The target was a type I cysteine dioxygenase from Actinomycetes, a member of the iron enzyme family that oxidizes cysteine to cysteine sulfinic acid.

Target sequence: MSLNTSLDFVTDTPTAAPPAPAAPLTPSTLRSIVRELAEQPDRWIHHVRLSTEDRWYRRLVAADDHEVWLISWLPGQSTGFHDHGGSRGAFAVALGELEELSLGGPEQGLLIRRLQAGTARAFGPEYVHDVRNTASGPAVTLHAYSPPLDSMAHYDLRAGGLVRTSEEGPEQW

The starting binder was an 82-residue miniprotein: MKITISYKSENLKIILDLIFKEGEIVKGKVSVFKNGKKEEEKSINSKDKKMNEEDFISLFFIEFLKQLFKMKKKKAIKKIIQ

Modelled complex:
Amino acid sequence: MSLNTSLDFVTDTPTAAPPAPAAPLTPSTLRSIVRELAEQPDRWIHHVRLSTEDRWYRRLVAADDHEVWLISWLPGQSTGFHDHGGSRGAFAVALGELEELSLGGPEQGLLIRRLQAGTARAFGPEYVHDVRNTASGPAVTLHAYSPPLDSMAHYDLRAGGLVRTSEEGPEQW
Amino acid sequence: MKITISYKSENLKIILDLIFKEGEIVKGKVSVFKNGKKEEEKSINSKDKKMNEEDFISLFFIEFLKQLFKMKKKKAIKKIIQ
């Protein structure tokens, strides 16, 4: 038996419901996207800027199922430890070199990856890392996320592990 | 003060020099060396552009990137033809 006792008019019903969110892309697909873009500098090179205050970043692609960011890094600039709000991601190094810090399992502790130009990394929705330019020259990277970023929490690394300290959303970007 | 950003391989060197006076950038220069010989050089004094420091730095960084990727594109074309 139907539990709904009323078929009342909906006087303020929108003309159409918003479309359902697009299915997220896989980390492997995101990695292919940024690797291909890194090999096509004509599509992004004219947008690149350098900022002395903090990393410079700009969104290049805004689609329903993913977005792509262009980021530049002067020596000493870093993200700090952060997550991706449940989005999966990938990034490619187009110029320079970066360090990526992450936590492995209990026996591995802190993992450090040195990433040269031409490399790409992909990761799942719960990944937390710190990306840093510890080299003497600038770096440029392309970052893809699926779904598009909705939030990013920041963490401090302490003796007991990562401690969440803040969160930001698109209004800060 | 001078800040130098460079890319170097066995037969290619690309140098971006940013020159500062009194804490402000006054000149940007991009130089391209091939097999030890200077092939190209572009420079602009900051007085000739009405822009803030970060925009000026970015202008020359874009030129540096253009030179770097121009040389990579030429190498790829040579491999395909050969």
């Amino acid at each position: 038996m139907s539990l709904n006792t009323s078929l009342d008019f909906v006087t303020d019903t929108p003309t159409a419901a918003p479309p359902a969110p697009a299915a997220p892309l896989t980390p492997s697909t995101l990695r292919s996207i940024v690797r291909e873009l890194a090999e096509q500098p004509d599509r992004w090179i004219h947008h690149v800027r350098l900022s002395t205050e903090d990393r410079w970043y700009r969104r290049l692609v805004a689609a329903d199922d993913h977005e792509v960011w262009l980021i530049s890094w002067l020596p000493g600039q870093s993200t700090g430890f952060h997550d991706h709000g449940g989005s999966r991601g990938a990034f490619a190094v187009a110029l320079g070199e970066l360090e990526e810090l992450s936590l492995g399992g209990p026996e591995q502790g802190l993992l450090i990856r040195r990433l040269q130009a031409g490399t790409a990394r992909a990761f799942g929705p719960e990944y937390v890392h710190d990306v840093r330019n510890t080299a003497s020259g600038p770096a440029v990277t392309l970052h893809a996320y699926s779904p598009p970023l909705d939030s990013m929490a920041h963490y401090d690394l302490r003796a007991g592990g990562l401690v969440r300290t803040s969160e930001e959303g698109p209004e800060q970007w | 003060m001078k800040i130098t950003i460079s890319y170097k391989s066995e037969n290619l060197k690309i140098i971006l020099d940013l020159i500062f006076k009194e804490g402000e950038i006054v000149k940007g220069k991009v130089s391209v060396f091939k097999n030890g010989k200077k092939e190209e050089e572009k420079s602009i004094n900051s007085k000739d552009k009405k822009m803030n420091e970060e925009d000026f730095i970015s202008l020359f960084f874009i030129e540096f990137l253009k030179q770097l990727f121009k040389m990579k594109k030429k190498k790829a074309i040579k491999k395909i033809i050969q």

The site on the target took in a helical stretch (A38, P41, D42, W44, I45), the loop from V48 to E53, the strand residues A94, L95 and V140, and further loop residues at L74 and S136 to P138. Every structure here was a computed model of target and binder, and every outcome was predicted from those models, with nothing measured.

Each variant was built on the incumbent, the best design up to that point, and ranked against it. All swaps were in the binder. The first incumbent was the starting design, which the modelling could not place on the target with confidence.

The first variant combined E54I and L65Y, both in the binder's helix, and ranked lower. One swap traded a charge for a branched hydrocarbon, and the other put a larger, hydroxyl-bearing ring in place of a leucine. Neither design had a trustworthy placement on the target, so contacts could not explain the difference.

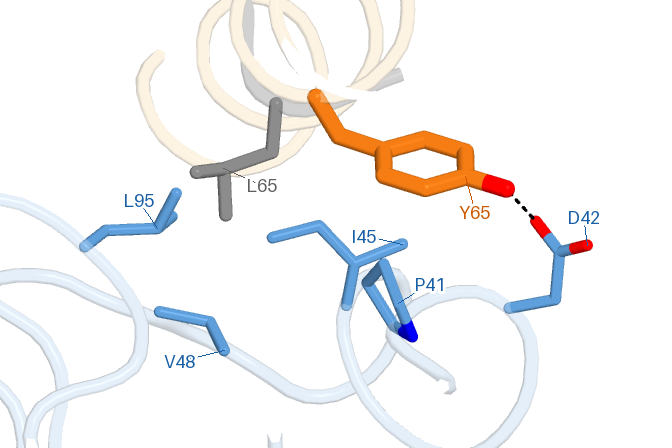
L65Y near target P41, D42, I45, V48 and L95, with the old side chain in gray, the new one in orange and the target's residues in blue. Here and below, any dashes link polar atoms that lie close in one sampled model; the text follows the consensus of the predictions, so the two can differ.

I57F with I62T, also in the helix, ranked worse than the starting design. Position 57 gained an aromatic ring while position 62 became smaller and more polar. The binding mode remained uncertain, and the loss could not be assigned to either swap.

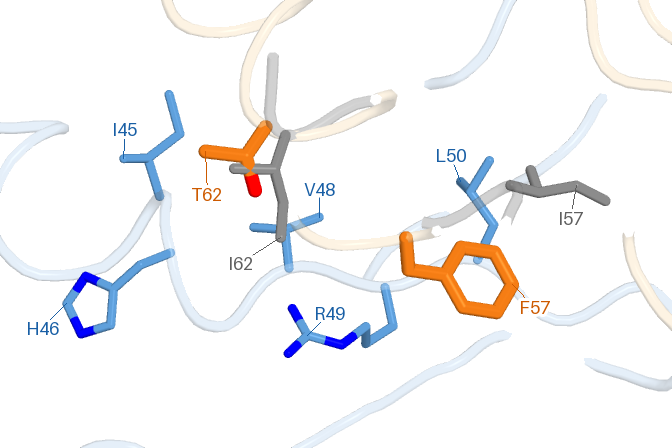
I62T and I57F, shown with target I45, H46, V48, R49 and L50.

For E54I paired with F64L, the predicted effect was negative. This was another loss involving isoleucine at binder position 54, but again it came with a second swap and without a reliable complex to interpret.

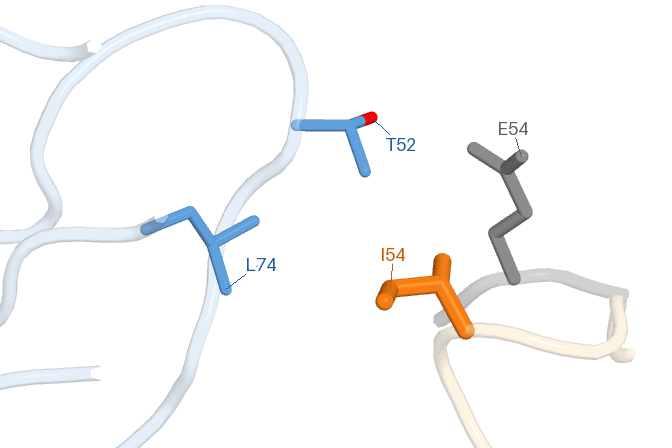
E54I near target T52 and L74, with the old binder laid onto the new pose.

E54F and S58Y together ranked lower. They placed aromatic rings about one helical turn apart, where the binder had carried an acid and a small alcohol. The added bulk did not settle the binder on the target, and the starting design remained the incumbent.

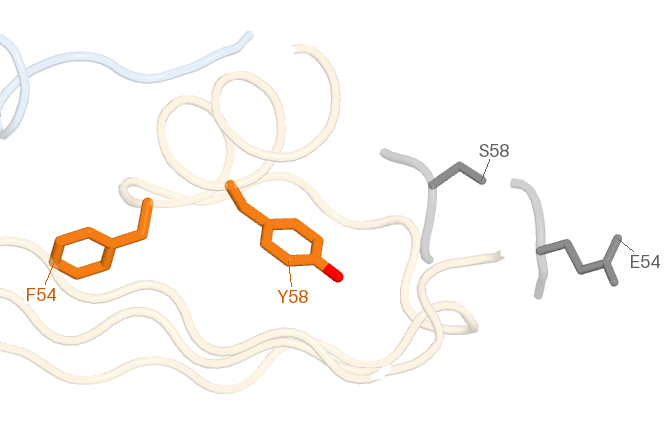
E54F and S58Y, with the old binder laid onto the new pose and no target residue close enough to be drawn.

Y7F, alone in the binder's first strand, ranked higher. The swap removed only a hydroxyl group, yet the model now showed a well-defined complex, with F7 against target P138. A plain phenyl ring suits the nonpolar ring of proline, and a plausible inference is that the tyrosine hydroxyl had been awkward to bury, either at the interface or within the binder.

This complex also showed what the binder's helix was doing. Binder F61 sat among target V48, L50, L95, P138 and V140, and binder F69 lay against target P41 and W44. Binder S58 touched target R49 and hydrogen-bonded to the backbone of target L50. Y7F was carried forward.

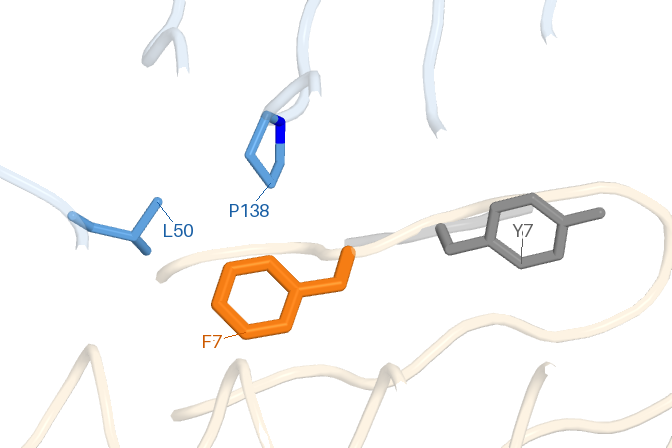
Y7F beside target L50 and P138, with the old binder laid onto the new pose.

F69M, in the helix, ranked far lower than the new incumbent. The phenylalanine had rested on target P41 and W44, and with methionine there the binder no longer had a dependable placement. Methionine is hydrophobic too, but it is narrow and flexible. The result suggested that this patch needed more than a nonpolar side chain, probably a broad, rigid face to meet the proline and tryptophan rings.

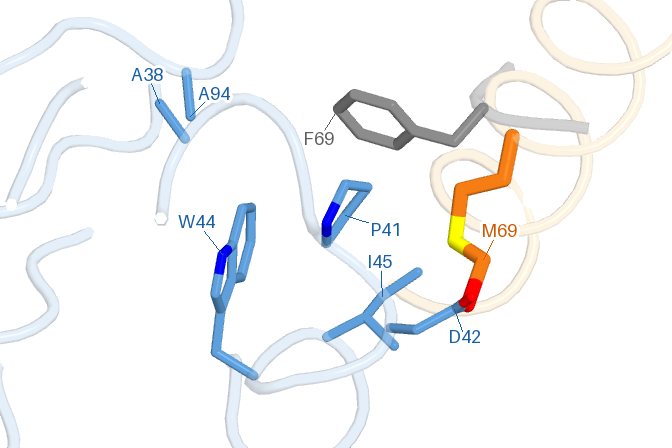
F69M, shown with target A38, P41, D42, W44, I45 and A94.

The pair F61L and F69M was predicted to weaken binding greatly. It removed both the ring in the target's hollow around V48, L50 and L95 and the ring against target P41 and W44, and the defined complex disappeared. Since F69M alone had already caused a large drop, this variant said little about whether leucine could serve at position 61.

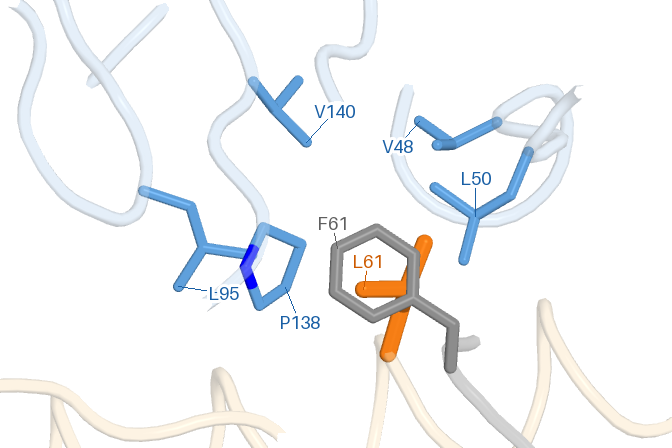
F61L among target V48, L50, L95, P138 and V140.

A variant carrying S6P, F7Y, S43I and K50D ranked worse. Of the binder residues replaced, only F7 had been in steady contact with the target, at P138, and the variant's position was again uncertain. Restoring the tyrosine undid the earlier gain and was a natural suspect. However, proline at position 6 also removed a backbone NH from a strand, and S43I in the fourth strand or K50D in a loop could have contributed.

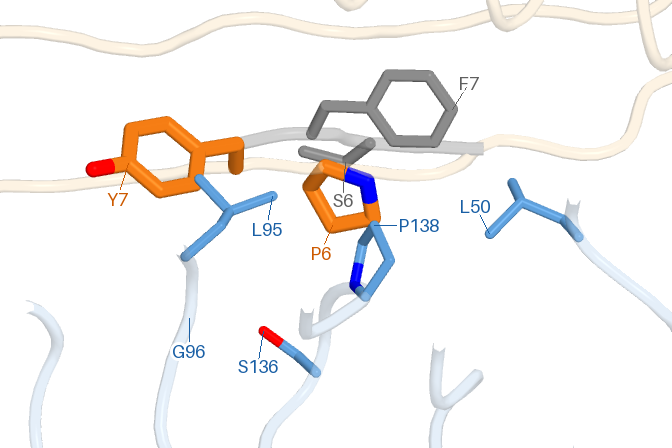
F7Y and S6P near target L50, L95, G96, S136 and P138, with the variant laid onto the earlier design's pose.

With D55E and F69K, both in the helix, the predicted effect was strongly negative. Binder D55 had made no lasting contact with the target, and glutamate preserved its charge. F69K put a flexible, charged chain where a ring had covered target P41 and W44, and the model lost its hold on a binding mode. Target D42 was nearby, but the opposite charge evidently did not compensate. F69K was the likelier cause, in keeping with the methionine result, though it was not tested alone.

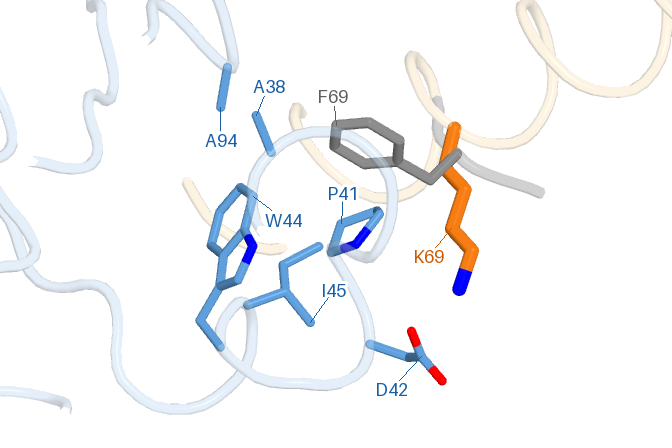
F69K, shown with target A38, P41, D42, W44, I45 and A94.

S58Y on its own ranked far worse. The serine had fitted against target R49 while hydrogen-bonding to the backbone of target L50, and with tyrosine no credible complex remained. Both side chains carry a hydroxyl, but tyrosine holds it much farther from the helix. The ring probably could not fit where the binder ran so close to the target's loop, nor reproduce the short hydrogen bond.

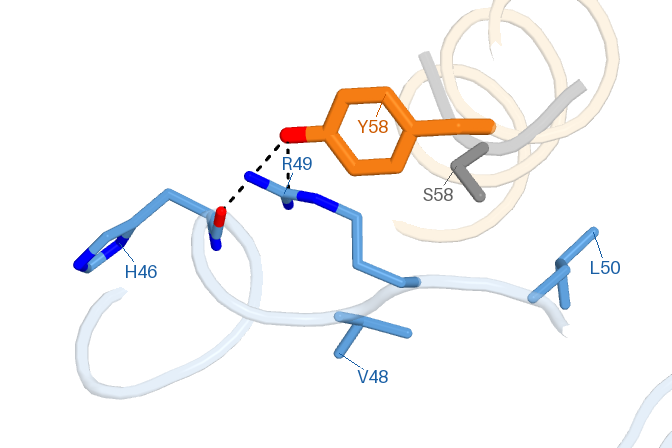
S58Y beside target H46, V48, R49 and L50.

K49L in a binder loop, together with I62V in the helix, ranked better. Position 49 made no steady target contact as either lysine or leucine. At position 62, isoleucine had touched target H46, whereas the shorter valine met target V48. New contacts also appeared elsewhere, with binder I5 on target P138, binder S6 on target S136 and binder I57 on target L50.

Trimming a methyl group may have let the binder settle more closely, though an indirect effect of K49L could not be excluded. Both swaps joined Y7F in the incumbent.

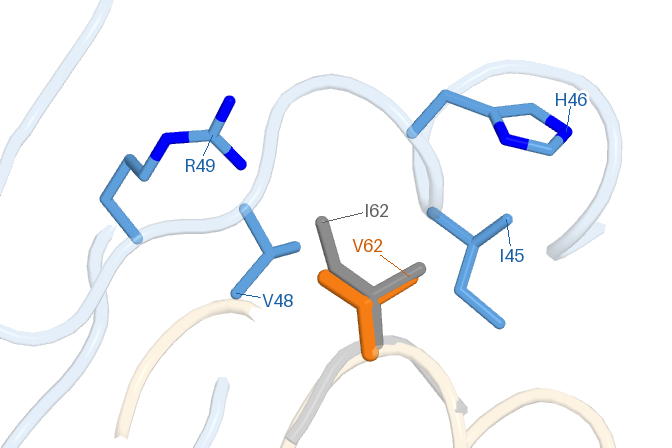
I62V, shown with target I45, H46, V48 and R49.

F61S was predicted to weaken binding sharply. Binder F61 had filled the hollow formed by target V48, L50, L95, P138 and V140, and the serine variant could not be placed reliably. A small polar side chain would leave that nonpolar surface uncovered. As a lone swap, this gave direct support to position 61 as a hydrophobic anchor in the models.

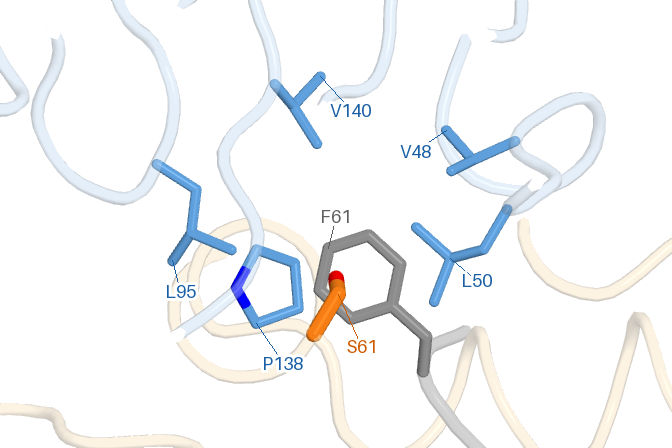
F61S among target V48, L50, L95, P138 and V140, with the variant laid onto the earlier design's pose.

The combination of S6V, D17T, I57L and A76K ranked lower. Binder S6 had leaned on target S136, and V6 formed a backbone-to-backbone hydrogen bond with that residue. Binder L57 met target L50 as the isoleucine had, while position 17 in the second strand and position 76 in the helix made no steady contact before or after. The contacts did not account for the loss, and a new hydrogen bond was not enough to make a better design.

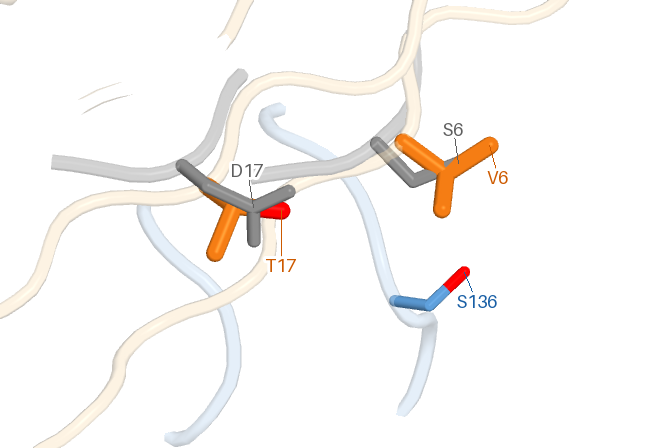
S6V and D17T, shown with target S136.

I5W, F20Y, L68I and K74I together ranked far higher. Binder I5 had reached only target P138, but the tryptophan spread across target L50, L74, G137 and P138. Its large, flat indole was well suited to bridging the leucines and the glycine-proline segment. Binder position 68 just grazed target L95 with either side chain, and positions 20 and 74 had no steady target contact in either design.

Some contacts were given up: binder S6 left target S136, binder F7 left target P138, and binder V62 left target V48. The broader coverage by W5 was the most evident explanation for the gain, although this variant could not separate it from the other swaps. All four were carried forward.

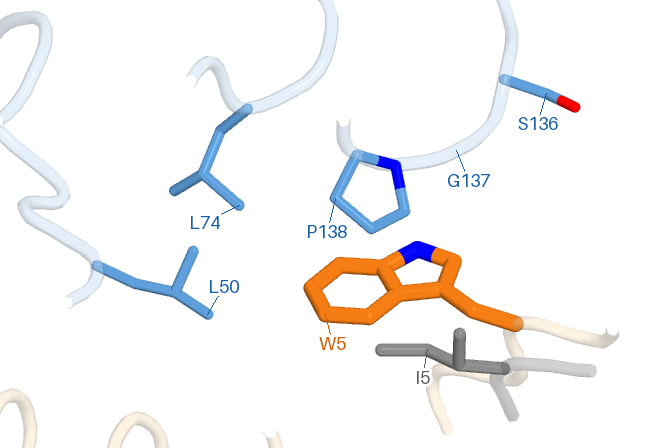
I5W against target L50, L74, S136, G137 and P138, with the old binder laid onto the new pose.

For W5F, the predicted effect was negative. Phenylalanine still covered target L74, G137 and P138 but fell short of target L50, and farther along the interface binder F69 lost its contact with target I45. This lone swap supported a real contribution from the tryptophan in the model, most likely because its larger ring system spanned the whole patch. W5 was retained.

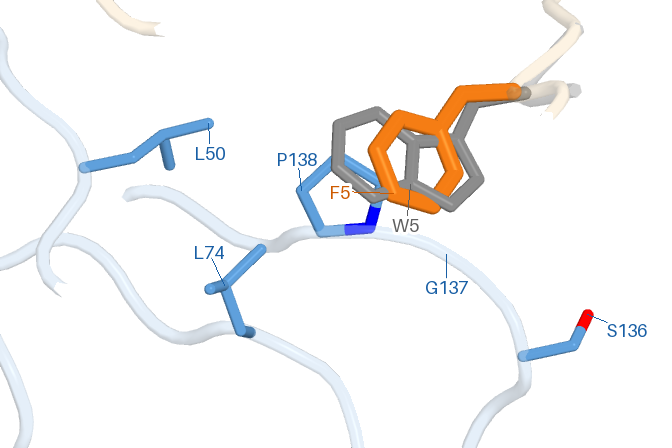
W5F, shown with target L50, L74, S136, G137 and P138.

The best design overall carried I5W, Y7F, F20Y, K49L, I62V, L68I and K74I. It ranked far higher than the starting design, and its interface was predicted with confidence.

Final sequence: MKITWSFKSENLKIILDLIYKEGEIVKGKVSVFKNGKKEEEKSINSKDLKMNEEDFISLFFVEFLKQIFKMKKIKAIKKIIQ

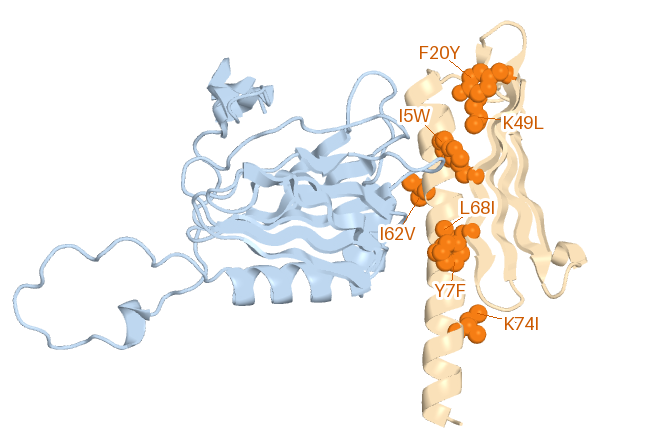
The whole final complex, with the target in pale blue, the binder in pale orange and the side chains that differ from the start as orange spheres.

Taken together, the predictions favored a binder that laid one helix along the site and supported it with a large aromatic residue from a strand. Binder F61 filled the target's hollow at V48, L50, L95, P138 and V140. Binder F69 covered target P41, W44, I45 and A94. Binder W5 bridged target L50, L74, G137 and P138, where tryptophan was preferred to phenylalanine. Between these anchors, binder I57 met target L50, L65 met target I45, V48 and L95, and K66 lay against target I45. The models also favored phenylalanine over tyrosine at binder position 7 when that swap was tested alone, though its target contact did not persist.

Polar contacts lined the edges. The target's loop favored a small hydrogen-bonding side chain at binder position 58, where serine reached the L50 backbone. Binder E54 rested on target S51 and hydrogen-bonded to both the backbone and side chain of target T52, while binder K73 formed a salt bridge with target D42. Neither was tested in isolation, although every variant that replaced E54 ranked lower.

The predictions argued most strongly against a small polar residue at binder position 61, a flexible chain in place of the ring at 69, and a bulky ring at 58.